Editing a nanobody against the tail terminator

The target, the tail terminator: MSARHFIYGSMVEDSELLELVGELNPRIFAKKTMTSSKEIHPFIVYKLGNETLEVANEEWEASRQFFQIWVHDYHDSDTGDYETIDKVIERLRKIFYLKNSKEEGVWITNWVETSQDLNDDTLNTLFKYVRFQLIRRAQ

The starting nanobody, numbered sequentially rather than by an antibody scheme: DVQLQESGGGLVQAGGSLRLSCAASGSDDPIFMMGWWRQAPGKEREFVARIDKYGRILLADSVKGRFTISIDSAENTLALQMNRLKPEDTAVYYCFALIDGQYWGQGTQVTVSS

Computed backbone of the complex, before any changes:
């Protein structure tokens, strides 16, 4: 049972997020794979950072690991409209609001930061990212 | 590495039946969802059927009443029973799984002759 599985599962099991990013083919990727300007839904890419020791005692070790989620939309810059991206980010913040899982050993998730409005000239998308931390049992 | 291996494709007469299977391997994590998409020559890939880990099923309208999807969660094996096949069902059928990302099989050809 991995942190990646916990993060991905938290997203794909959320029906409101799936309505935003594609219910039949959820556009949530562990890395950027395929992009298309013909797609009407935004897409999500997520990545985990380094896992580091947070706390240890004689019985427990807990690690901290940041994870970052990019939300892309194919609206061109002429509209300047981040409304859909902001809805996705707002939902992500609710999904990972102090989230825990005894089954997966997750103590808590915390919001860390949300980016400013950004654009990607290579993909021809608008995007923003949100960063969280995850604290879980190390073993 | 996660691998999805389809089997069961082939040539069948219209009105006939086929059973596709997809075996998932290479992951210790539970599968959130498995399903099938298909792509006919010159067309975009289209959704066929999916089943989640709670047994909830969604079928495309074009296959309702003819196709049945099931999963053996103990073996991570997905099955698609295709009955009353039509020439329009001719396509490459791709197995699809959500685990910690999206995973796709290489596809299995289904050809329905008139």

Every structure and binding outcome described here is a computational prediction, not a measurement.

What does Asp100Glu do to the starting design? Asp100, in the binder's CDR3, rests against target Arg4 and makes a backbone hydrogen bond to target Tyr46.

Prediction: Modelled binding is essentially unchanged, so the starting design remains the current lead. Glutamate keeps the same contacts, probably because it retains the charge and a backbone bond depends little on side-chain length.

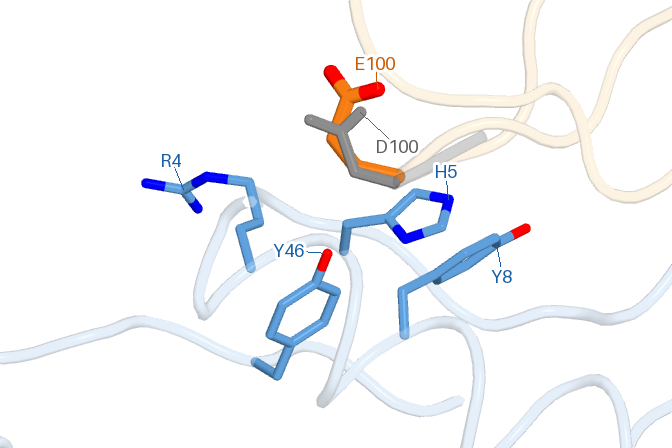
Asp100Glu near target Arg4, His5, Tyr8 and Tyr46, with the old side chain gray, the new one orange and the target's residues blue. Each close-up shows one of several predicted models, with close polar atoms joined by dashes; only those that persist from model to model count as bonds in the text.

How does Gly101Leu fare? This CDR3 glycine hydrogen-bonds through its backbone to target Tyr8.

Prediction: Computed binding stays level, and the edit is dropped. Leucine reaches target Ala30, but the Tyr8 bond disappears, as does binder Gln102's bond to the backbone of target Pro26. Gains and losses may cancel.

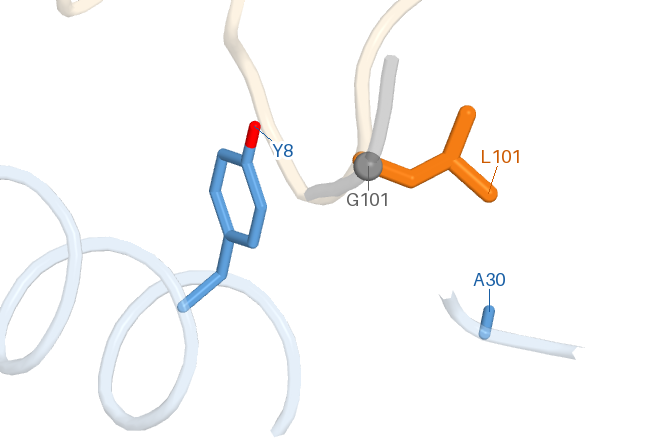
Gly101Leu with target Tyr8 and Ala30.

What about Gly101Trp, which puts the largest side chain on the same Tyr8-bonded position?

Prediction: The mutant is far less likely to bind, by the model, and is discarded. No reliable bound arrangement emerges. A space that admits leucine may be too tight for a rigid double ring.

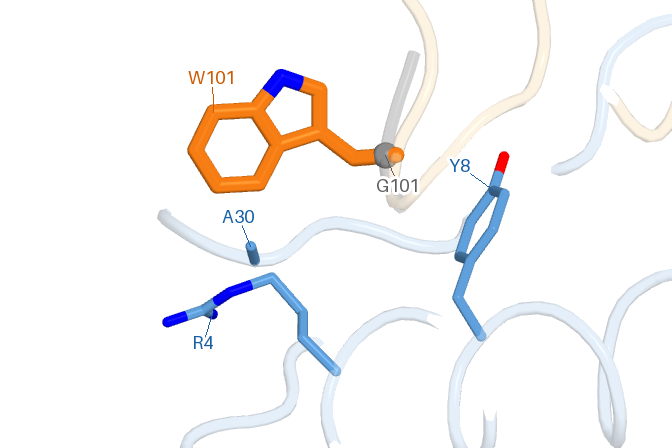
Gly101Trp with target Arg4, Tyr8 and Ala30.

What happens with Met33Lys? Met33, in CDR1, has no consistent contact with the target.

Prediction: Predicted binding is stronger, and this mutant becomes the current lead. Lysine hydrogen-bonds to the backbone of target Val12, and binder Arg50 gains a salt bridge to target Glu23. Unlike methionine, lysine can donate a bond to a backbone carbonyl, and its charge probably suits the acidic surroundings.

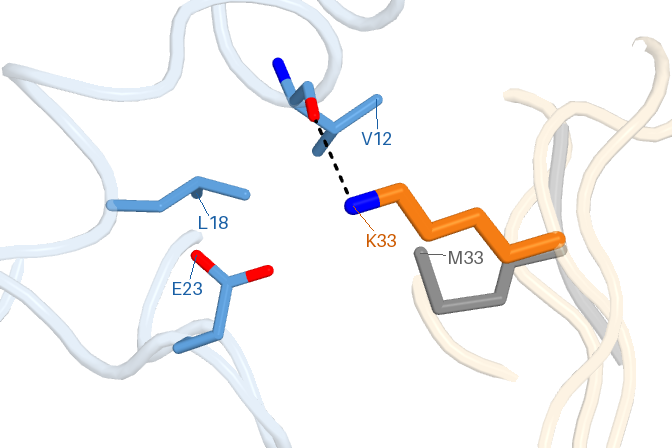
Met33Lys with target Val12, Leu18 and Glu23.

How does the model respond to Asp29Phe? Asp29, in CDR1, hydrogen-bonds to target Ser2 and lies against target His5.

Prediction: The modelled interaction holds steady, and Asp29 stays. The ring leans on Ser2 and His5 without the hydrogen bond, while binder Pro30 loses touch with target Met1 and binder Phe32 with target Tyr8. The Ser2 bond seems dispensable.

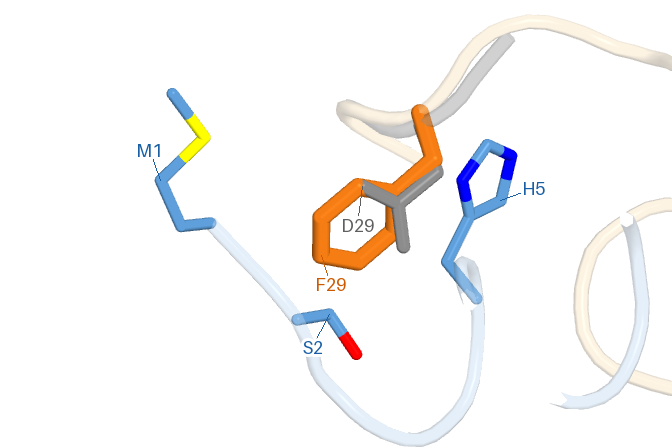
Asp29Phe with target Met1, Ser2 and His5.

What follows from Leu98Ile? Leu98, in CDR3, nestles against target Tyr8 and Pro26.

Prediction: Computed binding goes down sharply, and leucine is kept. The model cannot place this mutant on the target with confidence. Isoleucine is equally large and similarly hydrophobic but branches closer to the backbone, which suggests that this spot selects for shape.

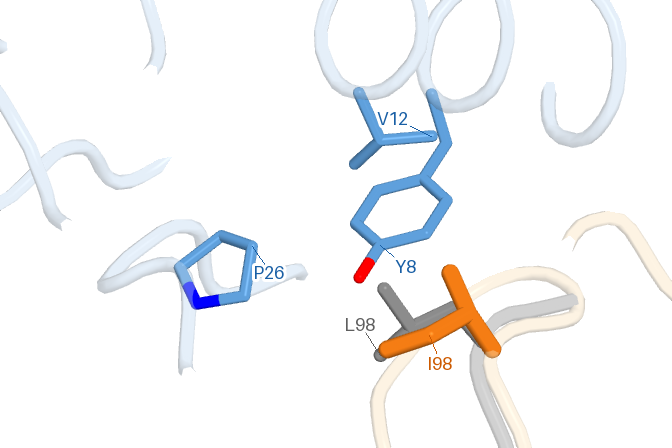
Leu98Ile with target Tyr8, Val12 and Pro26.

Where does Phe32Asn lead? In the current lead, this CDR1 ring lies along a target helix, touching His5, Gly9, Val12 and Glu13, with Tyr8 at its edge.

Prediction: Predicted binding is about the same, and the edit is not adopted. Asparagine hydrogen-bonds to target His5 and still touches Val12, while binder Asp29 gains a bond to the backbone of target Ser2. Polar contacts may make up for the lost packing.

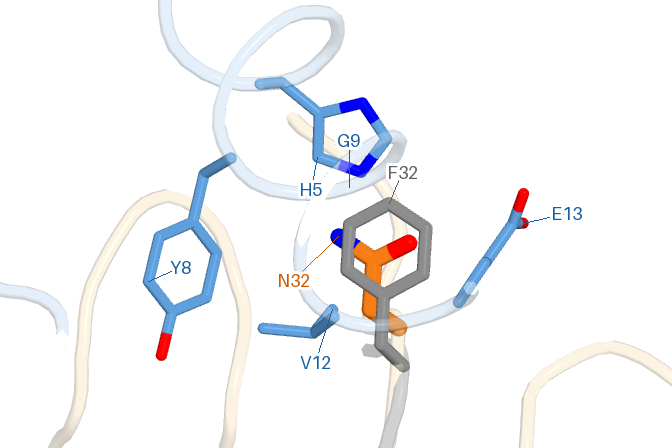
Phe32Asn with target His5, Tyr8, Gly9, Val12 and Glu13.

What does the pair Phe32Tyr/Leu58Val do? Phe32 covers that same helix, while Leu58, in CDR2, only grazes target Leu24.

Prediction: The modelled interface neither improves nor deteriorates, so neither edit is kept. Tyrosine retains most of the ring's packing and hydrogen-bonds to target His5 and Glu104; valine makes no lasting contact. Binder Leu98 picks up target Val12, and binder Asp29 loses its bond to target Ser2. Extra hydrogen bonds need not pay, perhaps because polar groups must shed water to form them.

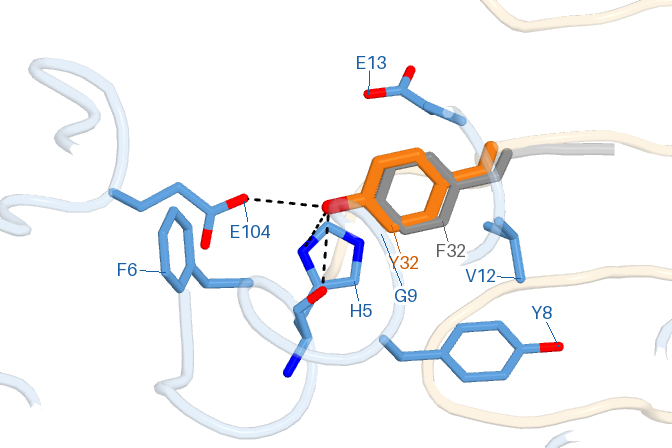
Phe32Tyr with target His5, Tyr8, Gly9, Val12, Glu13 and Glu104.

And Pro30Val/Gly101Ala? Pro30, in CDR1, touches target Met1 and His5 and bonds to His5 through its backbone. Gly101 by now only brushes target Tyr8.

Prediction: The modelled interaction gets stronger, and both edits pass into the current lead. Valine keeps the backbone bond but not the packing, and alanine still just brushes Tyr8. Binder Leu98 gains target Val12, while the binder's Asp29 and Phe32 let go of target Ser2 and Tyr8, respectively. These contacts do not explain the gain, and neither edit can be credited alone.

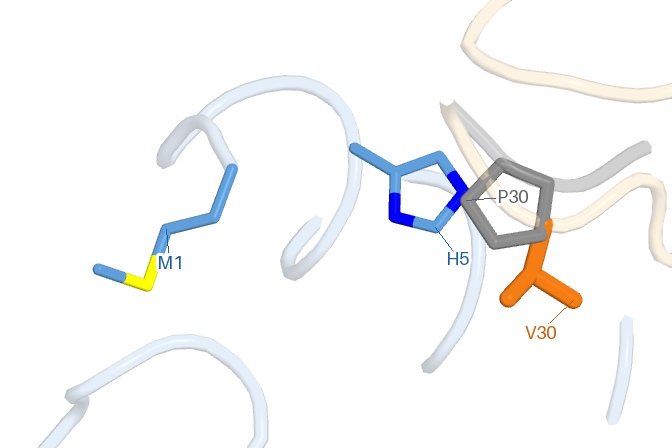
Pro30Val with target Met1 and His5.

How does Tyr54Ile/Leu58Gln compare? Both positions are in CDR2, with Tyr54 in marginal contact with target Glu13 and Leu58 with target Leu24.

Prediction: Predicted binding is weaker, and the pair is set aside. Isoleucine has no steady partner, and glutamine skims target Glu23 and Leu24. Such faint contacts explain little, and either edit could be responsible.

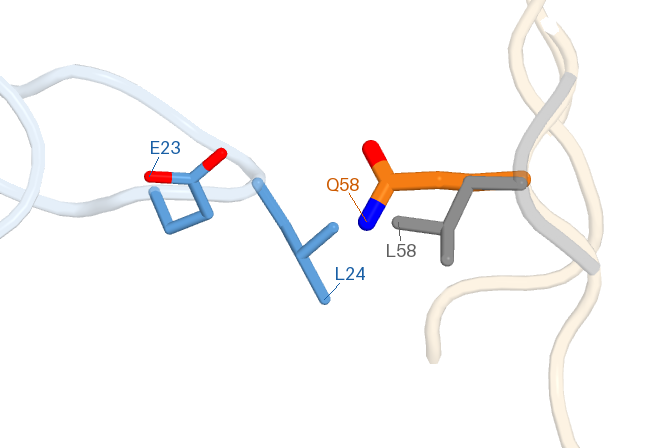
Leu58Gln with target Glu23 and Leu24.

What comes of Phe32Leu? The binder's ring currently sits on target His5, Gly9, Val12 and Glu13.

Prediction: Computed binding hardly moves, and Phe32 remains. Leucine covers target His5, Tyr8 and Gly9, while binder Asp29 bonds to target Ser2 and binder Val30 reaches target Met1. As with asparagine, the loop seems able to compensate for a missing ring.

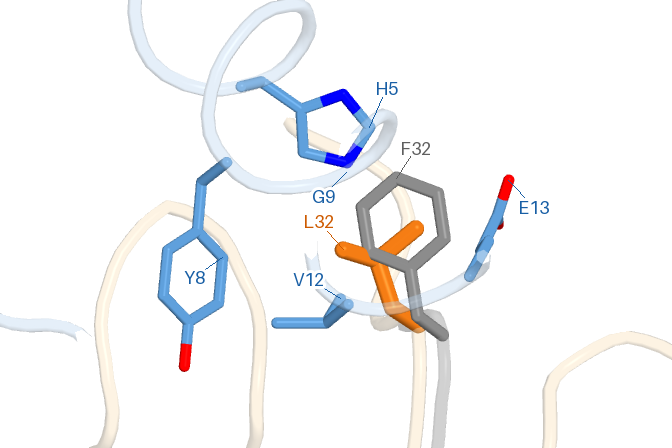
Phe32Leu with target His5, Tyr8, Gly9, Val12 and Glu13.

What is the effect of Leu98Tyr/Gln102Ile in CDR3? Leu98 sits among target Tyr8, Val12 and Pro26, and Gln102 hydrogen-bonds to target Asn25.

Prediction: The modelled interface deteriorates badly, and both edits are rejected. Tyrosine touches Tyr8 and Pro26 but not Val12, isoleucine trades the Asn25 bond for a backbone bond to Tyr8, and binder Lys33 loses its bond to target Val12. A poor fit at position 98 would agree with the Leu98Ile result, though the edit at 102 may contribute.

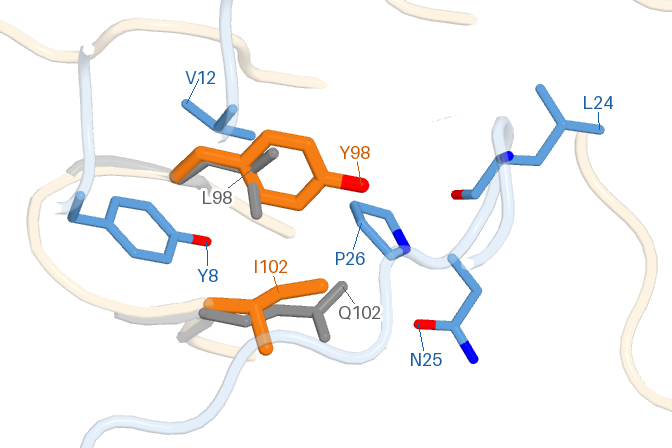
Leu98Tyr/Gln102Ile with target Tyr8, Val12, Leu24, Asn25 and Pro26.

What does Lys53Arg change? Lys53, in CDR2, forms a salt bridge with target Glu13.

Prediction: Computed binding goes up, making this mutant the current lead. Arginine keeps the bridge to Glu13 and adds another to target Glu103. Its longer reach and broad, charged guanidinium group probably let it engage both glutamates.

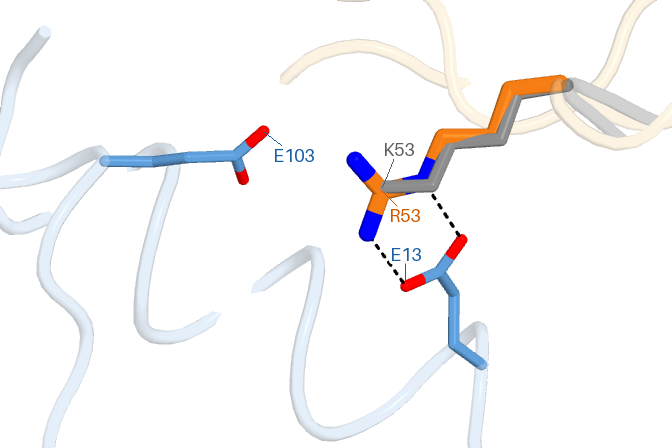
Lys53Arg with target Glu13 and Glu103.

How does Leu58Pro turn out? The binder's Leu58 still has only a glancing contact with target Leu24.

Prediction: By the model, this mutant is less likely to bind, so Leu58 stays. Proline makes no stable contact, but neither did valine in an earlier pair that cost nothing. The likelier cause is that proline, rigid and lacking an amide hydrogen, disturbs the binder's backbone.

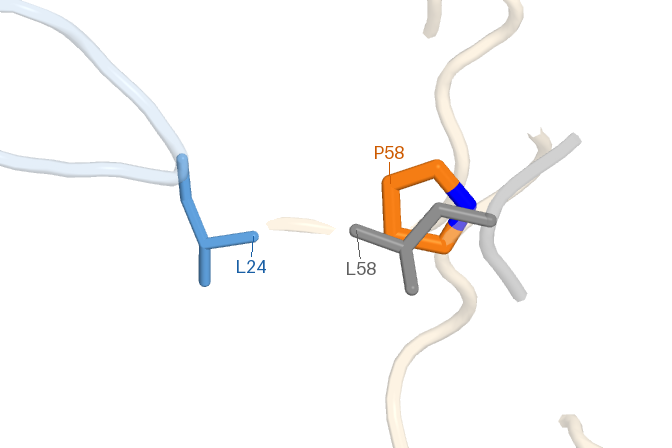
Leu58Pro with target Leu24.

What about Tyr54Phe, which removes the hydroxyl from a CDR2 ring that scarcely meets target Glu13?

Prediction: There is no clear change in predicted binding, and tyrosine is retained. Phenylalanine touches Glu13 just as lightly, so the hydroxyl appears to add little in the current lead.

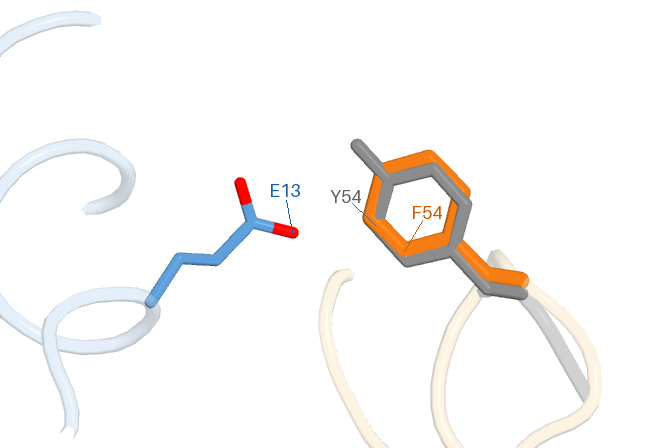
Tyr54Phe with target Glu13.

What happens with Arg50Tyr? Arg50, in CDR2, holds target Glu23 through a salt bridge and a hydrogen bond to its backbone.

Prediction: The modelled interaction gets weaker, and arginine is kept. Tyrosine gives up Glu23 for a faint touch on target Leu24, and binder Lys33's bond to target Val12 also goes. A neutral ring probably cannot replace the charge pairing, and positions 33 and 50 may support each other.

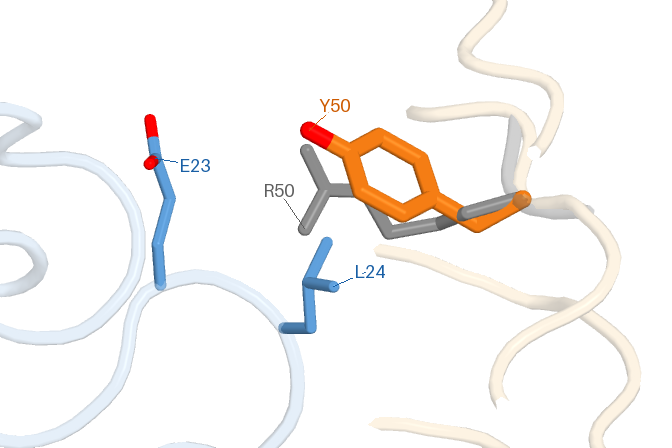
Arg50Tyr with target Glu23 and Leu24.

How does Asp29Gly/Phe32Arg fare in CDR1? Asp29 leans on target His5, and Phe32 on target His5, Gly9, Val12 and Glu13.

Prediction: Computed binding goes down, and neither edit is carried forward. Arginine forms salt bridges with target Glu13 and Glu104, bonds to the His5 backbone and retains much of the packing. Glycine only grazes target Met1 and His5, and binder Val30 loses its backbone bond to His5. Glycine may loosen the loop, or arginine may compete with binder Arg53 for Glu13; the pair cannot tell us which.

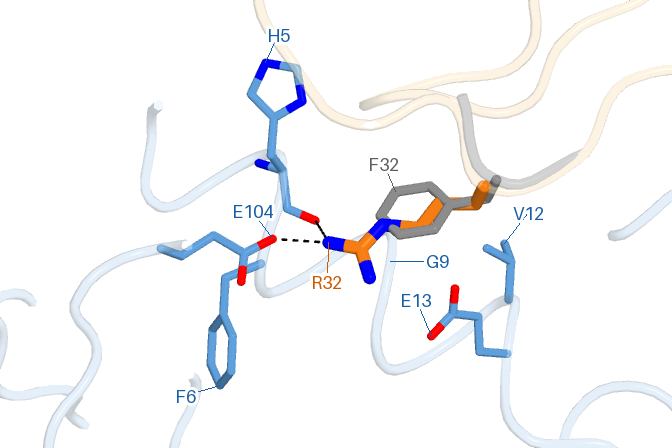
Phe32Arg with target His5, Gly9, Val12, Glu13 and Glu104.

What does Phe32Asn/Arg53Tyr do? The binder's Phe32 lies along the target helix from His5 to Glu13, and its Arg53 bridges target Glu13 and Glu103.

Prediction: Predicted binding is much weaker, and the current lead stands. Asparagine touches target Val12 and bonds to Glu13, and binder Asp29 regains its bond to target Ser2, but tyrosine finds no lasting partner. Since Phe32Asn alone was neutral in an earlier lead, the lost salt bridges at position 53 are the likelier cause.

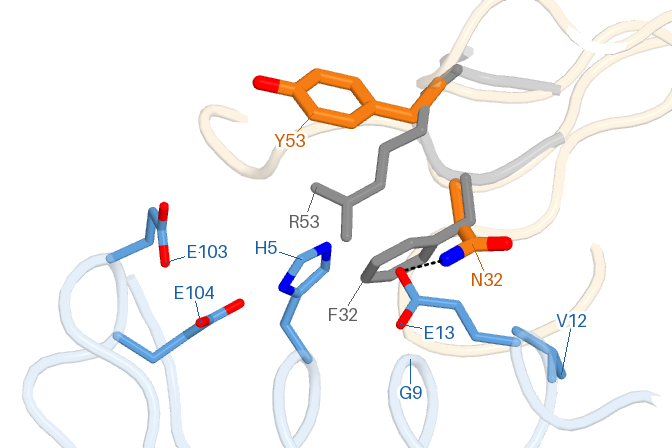
Phe32Asn/Arg53Tyr with target His5, Gly9, Val12, Glu13, Glu103 and Glu104.

The best design overall carries Pro30Val/Met33Lys/Lys53Arg/Gly101Ala. Its predicted binding is far stronger than the starting design's, and its interface is modelled with confidence.

Its sequence: DVQLQESGGGLVQAGGSLRLSCAASGSDDVIFKMGWWRQAPGKEREFVARIDRYGRILLADSVKGRFTISIDSAENTLALQMNRLKPEDTAVYYCFALIDAQYWGQGTQVTVSS

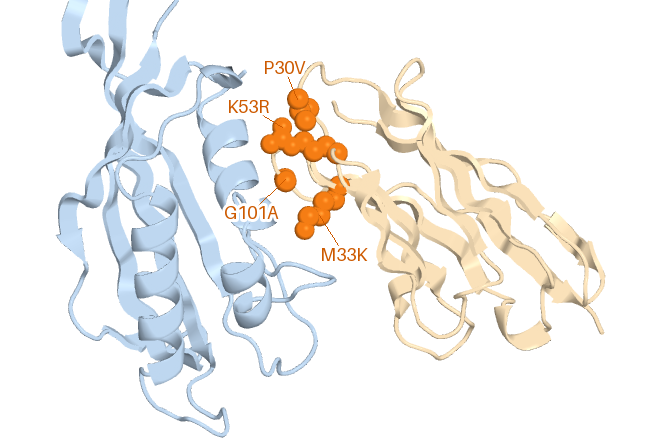
The whole final complex, with the target pale blue, the binder pale orange and the side chains that differ from the start as orange spheres.

What does this target want from a binder? The predictions favor well-placed positive side chains: Arg53 between target Glu13 and Glu103, Arg50 on target Glu23, and Lys33 at the backbone of target Val12. They also favor leucine specifically at binder position 98, against target Val12 and Pro26. The binder's framework residues Trp37 and Phe47 cover target Leu24, with Trp37 also on Asn25, though neither was varied.

Backbone bonds run from binder Val30 to target His5 and from binder Asp100 to target Tyr46, and valine at 30 is favored together with alanine at 101. Other binder positions are more forgiving: 32 accepts phenylalanine, tyrosine, leucine or asparagine, 29 accepts phenylalanine, 54 needs no hydroxyl, and 100 takes either acidic residue.

The predictions argue against isoleucine at 98, tryptophan at 101, proline at 58 and tyrosine at 50, and probably against losing the positive charge at 53. The pairs Leu98Tyr/Gln102Ile, Tyr54Ile/Leu58Gln and Asp29Gly/Phe32Arg are also disfavored, the last despite its new salt bridges.